Researcher: The target is a MarR family DNA-binding transcriptional regulator from Nakamurella.

Target sequence: MSLEQERSDLWVRMYEVVTDHLAGRRAAVAEQLGISFIKAKALRRLLPHPLGMGELTAELNTDPPYTTLLVDDLVDRDLVARATDPSDRRRKLVALTPRGAELARAAQRILAEPPAGFDRLEPEDLHRLVAMFNQMSVGHFGRS

Starting minibinder: MRTIVEALIELTREALQNPSSISLARASAAFEAVDEGEEELLEELPFDESDYSFLSEFASRAREAIENGDSDETIKRRILAVLRGLSAQLDW

This is the structural model for those sequences.
């Protein structure tokens, strides 16, 4: 097998590992939290601070009517609340309720779980893999 | 190997970026599959009935715009709505 073919095969394997894991994490968020993945994403984007509808649409990288549908459902579930911006009464903010913040943090924890296949690696191999990915990254400046 | 949803996103993106009779026809066929392929999409996406209903409406509107020969601006807007709705289901 040529080096060129080996690189191509490795890329396909990396793609499969990542996409299978991501699909599993999306499903786990929906199953464990009882809301769709994109609604859980909206909650996560609100963790740092409340957002206006336009800001939330941009954070979700979707369009305004869909964002409105998502927010309406989250309000109905008591996971977010709308408020008027005190400095601009035409601007509405969307903010997490305490229950919404709990679900947002739960979603973050579920998404942070690494692929189970990493447990099959010897610690030495895992360390080498981390080093190799750091070497390949643009702009990296060292290990943390 | 691409998933059905990833293939749909690529066809939608191609129609948006490089519109032609061929790319629009391919996208229109893919949008029809969204309307008719609910079970297969539910297997790949962690969305609920309201998310699917919204996506199906976008797909139907995009198909209609293409089939009716609506303005280029209308077709582009409809296709973009489908693309964003699909991508948002997958992106973290």
């Amino acid at each position: 097998m040529s080096l060129e073919q080996e690189r191509s095969d490795l890329w396909v394997r990396m793609y499969e590992v990542v996409t299978d894991h991501l699909a599993g994490r999306r499903a786990a968020v929906a199953e464990q939290l009882g809301i769709s993945f994109i609604k859980a994403k909206a909650l996560r984007r609100l963790l740092p601070h409340p957002l206006g509808m336009g800001e939330l649409t941009a954070e979700l990288n979707t369009d305004p009517p869909y964002t409105t549908l998502l927010v309406d459902d989250l309000v109905d579930r008591d996971l977010v609340a709308r408020a008027t911006d005190p400095s601009d009464r035409r601007r509405k903010l969307v903010a997490l309720t305490p229950r919404g913040a709990e679900l947002a943090r739960a979603a973050q924890r579920i998404l942070a779980e690494p692929p189970a296949g990493f447990d099959r690696l010897e610690p030495e191999d895992l360390h080498r893999l981390v080093a190799m990915f750091n070497q390949m990254s643009v702009g990296h400046f060292g290990r943390s | 190997m691409r998933t059905i949803v990833e293939a749909l996103i690529e066809l939608t993106r191609e129609a948006l970026q490089n519109p032609s009779s061929i790319s629009l026809a391919r996208a229109s066929a893919a949008f029809e599959a969204v309307d008719e392929g609910e079970e297969e999409l539910l297997e790949e996406l962690p969305f609920d009935e309201s998310d699917y209903s919204f996506l199906s409406e976008f797909a139907s509107r995009a198909r209609e715009a293409i089939e009716n020969g609506d303005s280029d601006e209308t077709i582009k807007r409809r296709i973009l709505a489908v693309l964003r709705g699909l991508s948002a289901q997958l992106d973290w």

Modeller: All structures and binding effects here are computed predictions, with none tested by experiment.

Researcher: The first mutant makes binder substitutions E6R and D51E. E6 has no steady target contact, while D51, in helix 3, hydrogen-bonds to target S36 and Y66 and forms a salt bridge with K39. What happens?

Modeller: It greatly underperforms the start in silico, with no reliable binding pose. Glutamate keeps the charge but may reach too far, though E6R could also contribute.

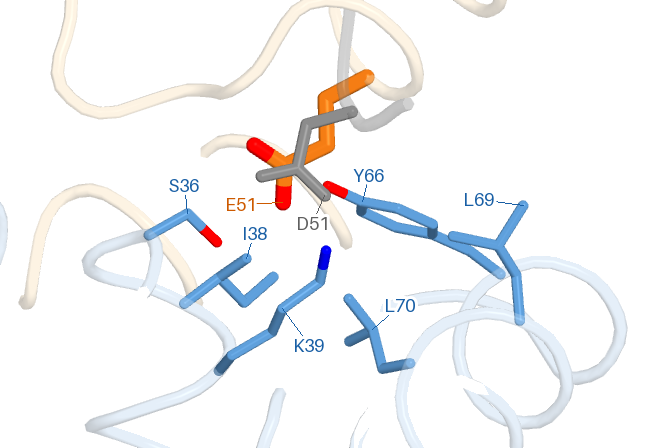
D51E is overlaid on the starting pose near target S36, K39 and Y66, with the old side chain gray, the new one orange and target residues blue. Here and below, any dashes link polar atoms that lie close in one sampled model; only those that persist from model to model count as bonds in the text.

Researcher: What about E6S and D51W at the same positions?

Modeller: This also underperforms by a wide margin and cannot be placed confidently. Tryptophan is bulky and uncharged, probably a poor substitute for aspartate beside target K39, but its effect is not isolated.

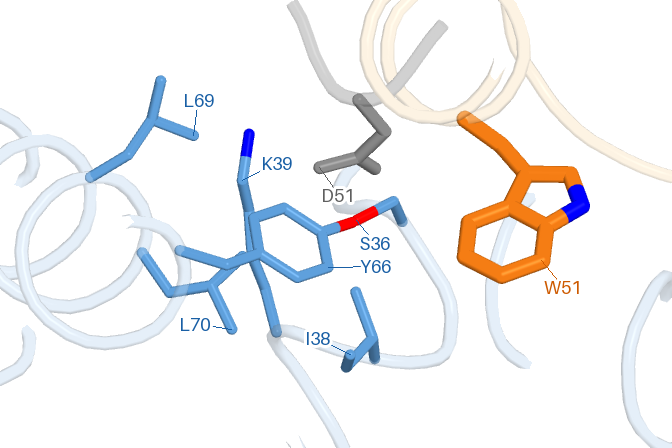
D51W is overlaid on the starting pose near target S36, K39 and Y66.

Researcher: Next, E6R joins R84Y, A88E and L90R in helix 4. R84 rests against target T62, A88 touches target I38 and bonds through its backbone to K41, and L90 has packing and a backbone bond with target R26.

Modeller: The mutant heavily underperforms, with no dependable pose. An arginine at 90 might repel target R26, though any of these substitutions could be responsible.

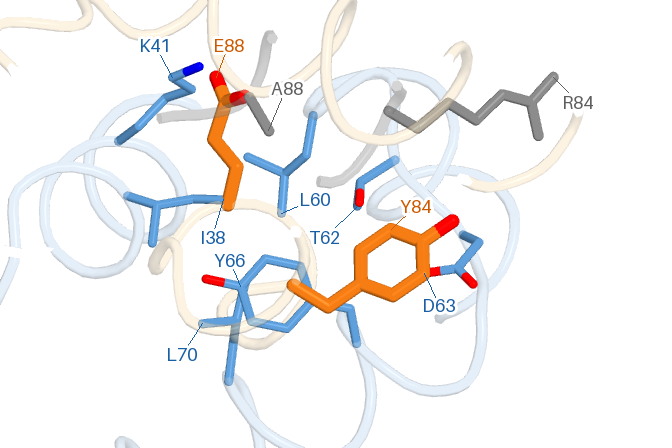
A88E and R84Y are superimposed on the starting pose near target I38, K41 and T62.

Researcher: How do S21E, Q89N and D91T fare? S21, in helix 2, lacks steady contact. Q89, in helix 4, hydrogen-bonds to target Y66, and the backbone of D91, in the tail, bonds to target K41.

Modeller: Together they outperform the start in silico, giving the new working design. N89 keeps the bond to target Y66 and adds packing against I38. T91 adds a side-chain bond to target K41. E21 makes no steady contact, and binder L90 loses its packing on target R26. The compact polar side chains at 89 and 91 plausibly fit better.

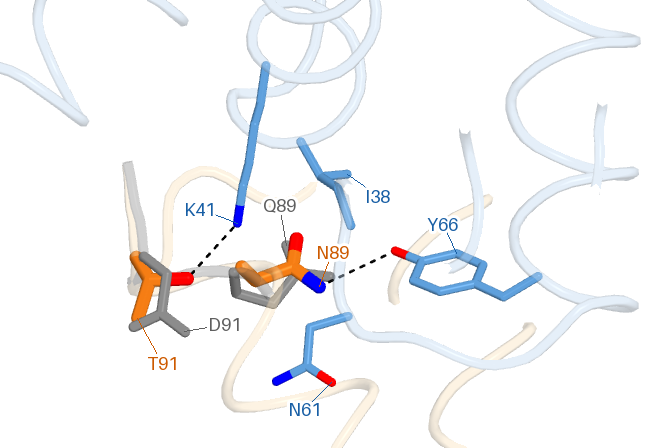
Q89N and D91T are shown with target I38, K41, N61 and Y66.

Researcher: And F47Q with A81L? Loop residue F47 only grazes target S36, as helix 4's A81 does target D63.

Modeller: The pair underperforms the working design severely, leaving no trustworthy pose. Such faint contacts do not explain the loss; the binder's own fold may be disturbed.

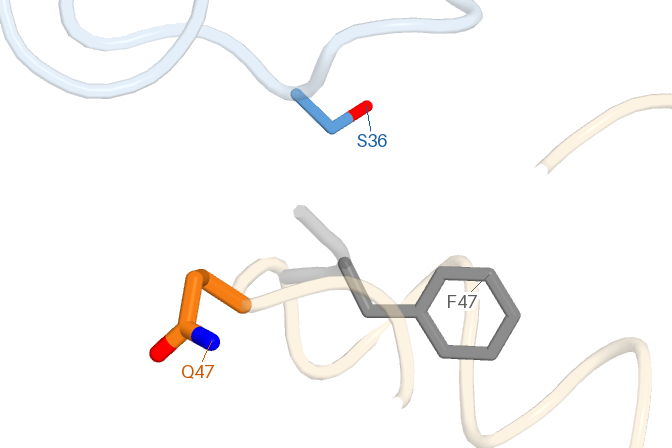
F47Q is overlaid on the earlier pose beside target S36.

Researcher: Consider E40L, A88G and W92V. E40, in helix 2, has no steady contact, and A88's backbone bonds to target K41. Terminal W92 lies against target L22, R25, F37 and L111, with backbone bonds to R44 and R45.

Modeller: In silico this greatly underperforms, and its placement is uncertain. Lost tryptophan packing could matter, but so could either helix substitution.

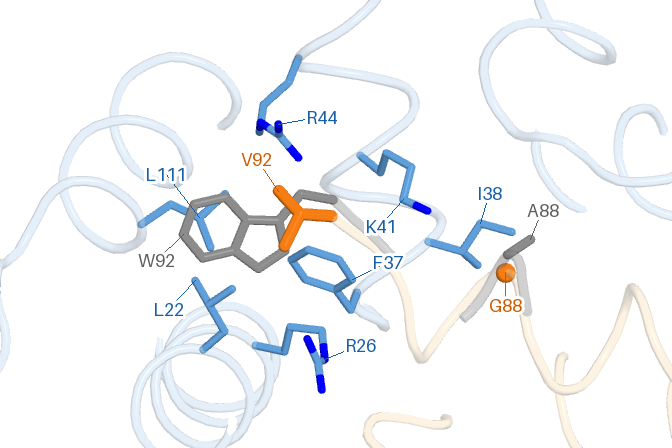
W92V and A88G are shown with target L22, F37, K41, R44 and L111.

Researcher: What of P46E, D48R, A88M and T91S? In the loop, P46 touches target R26 and F37 and bonds to the latter's backbone, while D48 touches target S36 and pairs with K39. A88 and T91 both bond to target K41.

Modeller: The mutant underperforms sharply, without a credible pose. Reversing the charge at 48 beside target K39 is one likely cause.

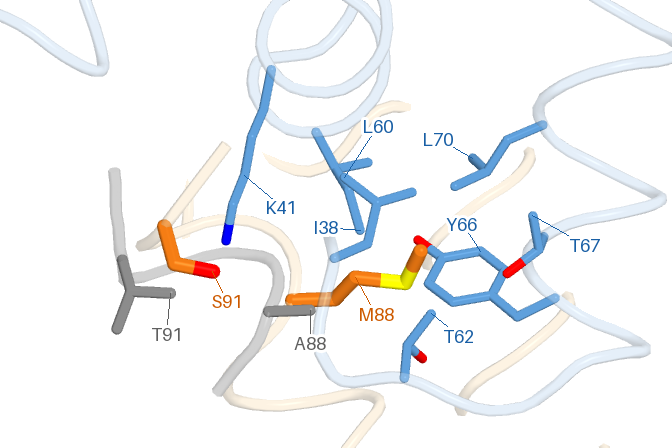
A88M and T91S are superimposed on the earlier pose near target I38, K41 and Y66.

Researcher: Now take F47M and F58N. F47 brushes target S36, and F58, in helix 3, leans on target Y66.

Modeller: This outperforms the working design in silico, and both substitutions carry forward. M47 still only brushes target S36, and N58 has no steady contact. Elsewhere, binder P46 gains packing with target A30, binder D51 regains its salt bridge to target K39, and binder R84 meets target T62 while losing a salt bridge to D63. The benefit may come indirectly, from the interface resettling.

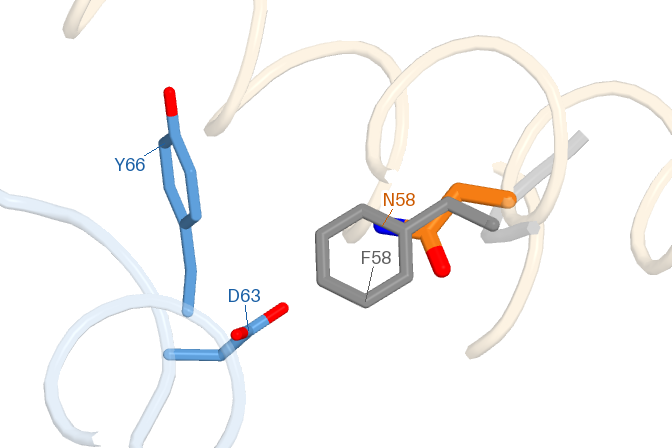
F58N is shown with target D63 and Y66.

Researcher: What follows from S50E, N58L, R84Y and A88S? S50, in helix 3, hydrogen-bonds to target K39, and N58 has no steady partner. R84 touches target T62, and A88's backbone bonds to target K41.

Modeller: They underperform by a large margin, and no reliable pose emerges. R84Y has now appeared in two poor mutants, which is suggestive but does not isolate it.

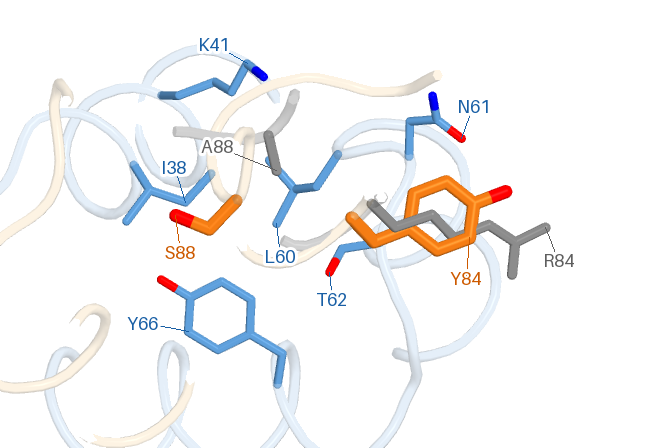
R84Y and A88S are overlaid on the earlier pose near target K41, N61 and T62.

Researcher: Suppose D51E comes with A88G. D51 engages target S36, K39 and Y66, and A88 has its backbone bond to target K41.

Modeller: That underperforms in silico. G88 keeps the backbone bond. E51 holds target S36 and K39, but trades the Y66 hydrogen bond for packing against Y66 and L70. Binder D48 loses its packing on target S36, and binder S50 its bond to target K39. The longer acid seems to unsettle this polar cluster.

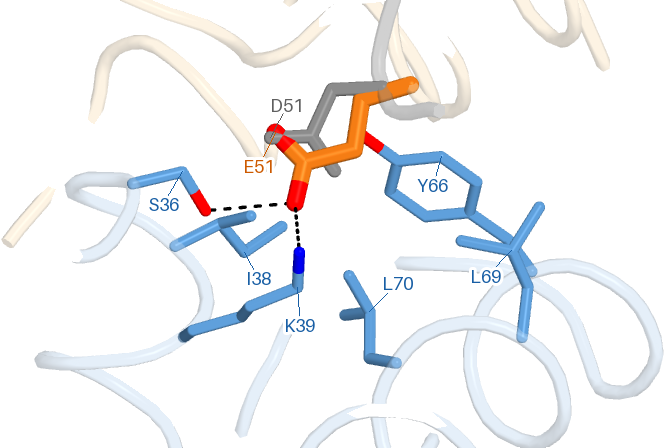
D51E is shown with target S36, K39, Y66 and L70.

Researcher: How about F54E and T91S? F54, in helix 3, sits against target P65, Y66 and L69, and T91 bonds to target K41.

Modeller: The pair strongly underperforms. S91 preserves the bonds to target K41, but E54 packs only against target Y66 and lies near the negative D63. Binder R84 also loses target T62. Putting an acid on a hydrophobic patch, next to another acid, is the likelier problem.

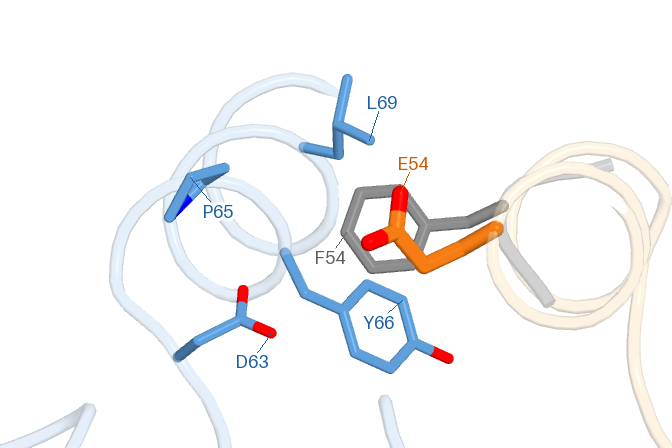
F54E is shown with target D63, P65, Y66 and L69.

Researcher: And P46M with L90E? P46 touches target R26 and A30, and L90's backbone bonds to target R26.

Modeller: In silico, the mutant underperforms heavily. M46 lies against target R26 and A27, while E90 hardly reaches R26. Binder N89 leaves target I38 and Y66 for R26 and F37, suggesting that the end of helix 4 shifts unfavorably.

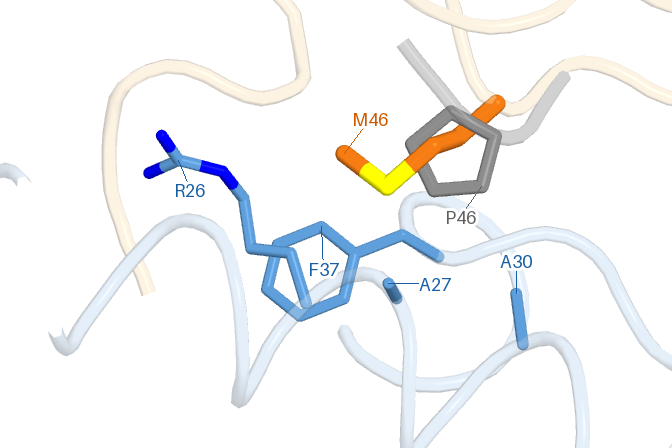
P46M is shown with target R26, A27, A30 and F37.

Researcher: What about P46G and A88G, starting from that same proline packing and A88's backbone bond to target K41?

Modeller: This outperforms in silico and becomes the working design. G46 gives up the packing for a backbone-to-backbone bond with target F37. G88 keeps target K41 and bonds to the backbone of N61. Binder R84 adds a backbone bond to target T62 and packing on D63, and binder N89 adds a backbone bond to target R26. Glycine's small size and flexibility may let the main chains approach more closely.

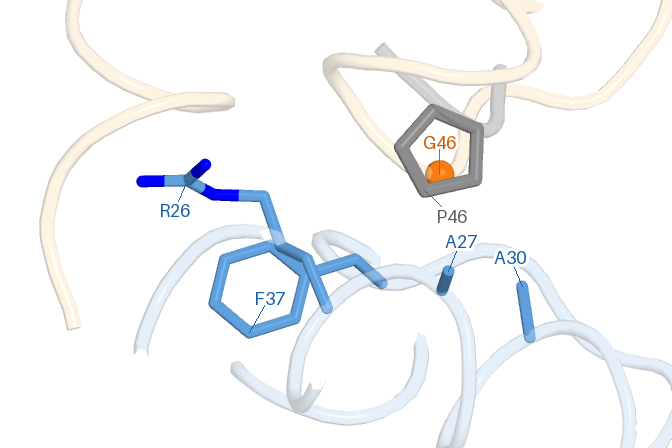
P46G is shown with target R26, A27, A30 and F37.

Researcher: Next come E6M, L45Q, S50P and S87L. E6 lacks steady contact, L45 in helix 2 skims target R26 and F37, S50 bonds to target K39, and S87 in helix 4 skims target N61.

Modeller: They greatly underperform. M6 grazes target Y15, Q45 bonds to target R26 and L87 packs against target N61. However, P50 loses the bond to target K39, and binder R84 and G88 lose their backbone bonds to target T62 and N61. Those losses, perhaps with proline distorting helix 3, may outweigh the gains.

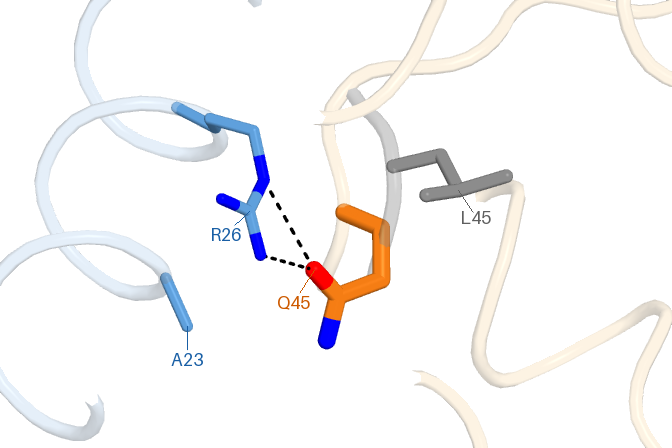
L45Q is shown with target A23 and R26.

Researcher: What do I9R, R13E, G85V and W92V do? I9 and R13, in helix 1, have no steady contact. G85, in helix 4, scarcely meets target T62 and Y66. W92 still packs against target L22, R25, F37 and L111 and bonds to R44 and R45.

Modeller: The mutant outperforms the working design in silico and replaces it. R9 and E13 stay off the interface, while V85 packs against target Y66. V92 retains only the target L22 contact and the backbone bond to R45. Valine at 85 may fill a gap, though the credit cannot be assigned. Tryptophan at 92 appears dispensable here.

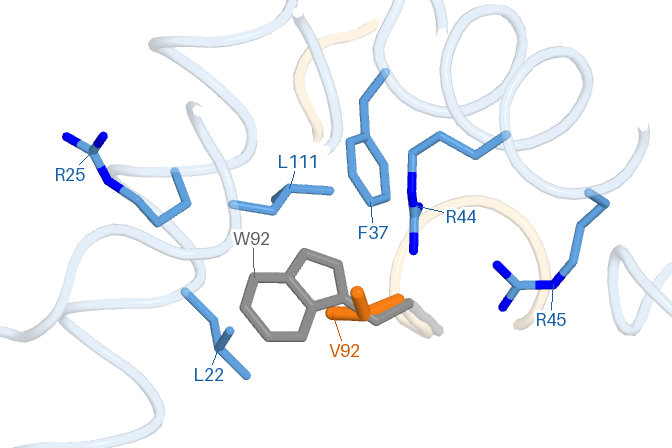
W92V is shown with target L22, R25, F37, R44, R45 and L111.

Researcher: And L45F with D51T? L45 lightly touches target R26 and F37, and D51 hydrogen-bonds to target S36 and Y66.

Modeller: This underperforms severely, with no convincing pose. Threonine probably cannot reproduce the carboxylate's bonds, although the bulkier F45 may contribute.

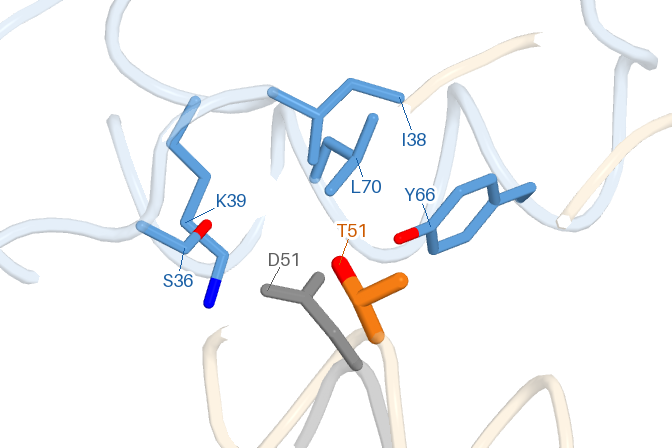
D51T is overlaid on the earlier pose near target S36, K39 and Y66.

Researcher: What about I4V and A7E in helix 1, with A25E in helix 2? None of the original residues steadily contacts the target.

Modeller: The mutant roughly matches the working design in silico, so it is not adopted. The new residues also stay off the interface, which likely explains the tie.

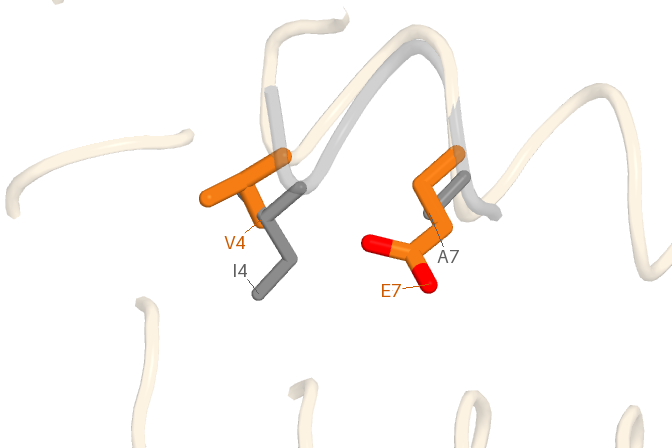
I4V and A7E are shown with no target residue close enough to draw.

Researcher: Which design is best overall?

Modeller: The one carrying I9R, R13E, S21E, P46G, F47M, F58N, G85V, A88G, Q89N, D91T and W92V. It far outperforms the start in silico, with a confidently predicted interface.

Final sequence: MRTIVEALRELTEEALQNPSEISLARASAAFEAVDEGEEELLEELGMDESDYSFLSENASRAREAIENGDSDETIKRRILAVLRVLSGNLTV

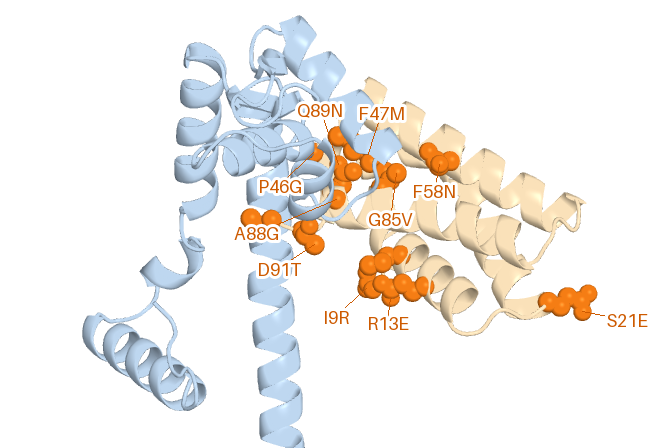
The final complex shows the target in pale blue and the binder in pale orange, with side chains that differ from the start as orange spheres.

Researcher: What does this target want from a binder?

Modeller: The predictions favor short polar side chains around target S36, K39 and Y66, supplied by binder D48, S50 and D51. They also favor hydrophobic cover nearby, with binder F54 on target P65, Y66 and L69, and binder V85 on that same tyrosine. Glycines at binder 46 and 88 accompany backbone bonds to target F37 and N61. Toward the binder's end, the long R84 lies along target T62 and D63, the short amide of N89 reaches target I38 and Y66, the hydroxyl of T91 bonds to target K41, and the small V92 suffices against target L22.

Because the substitutions come in groups, individual preferences are inferences. The predictions argue against replacing the binder's aspartate at 51, even with glutamate, and against an acid at 54, a positive charge at 48, a charged residue at 90, tyrosine at 84 or proline at 50.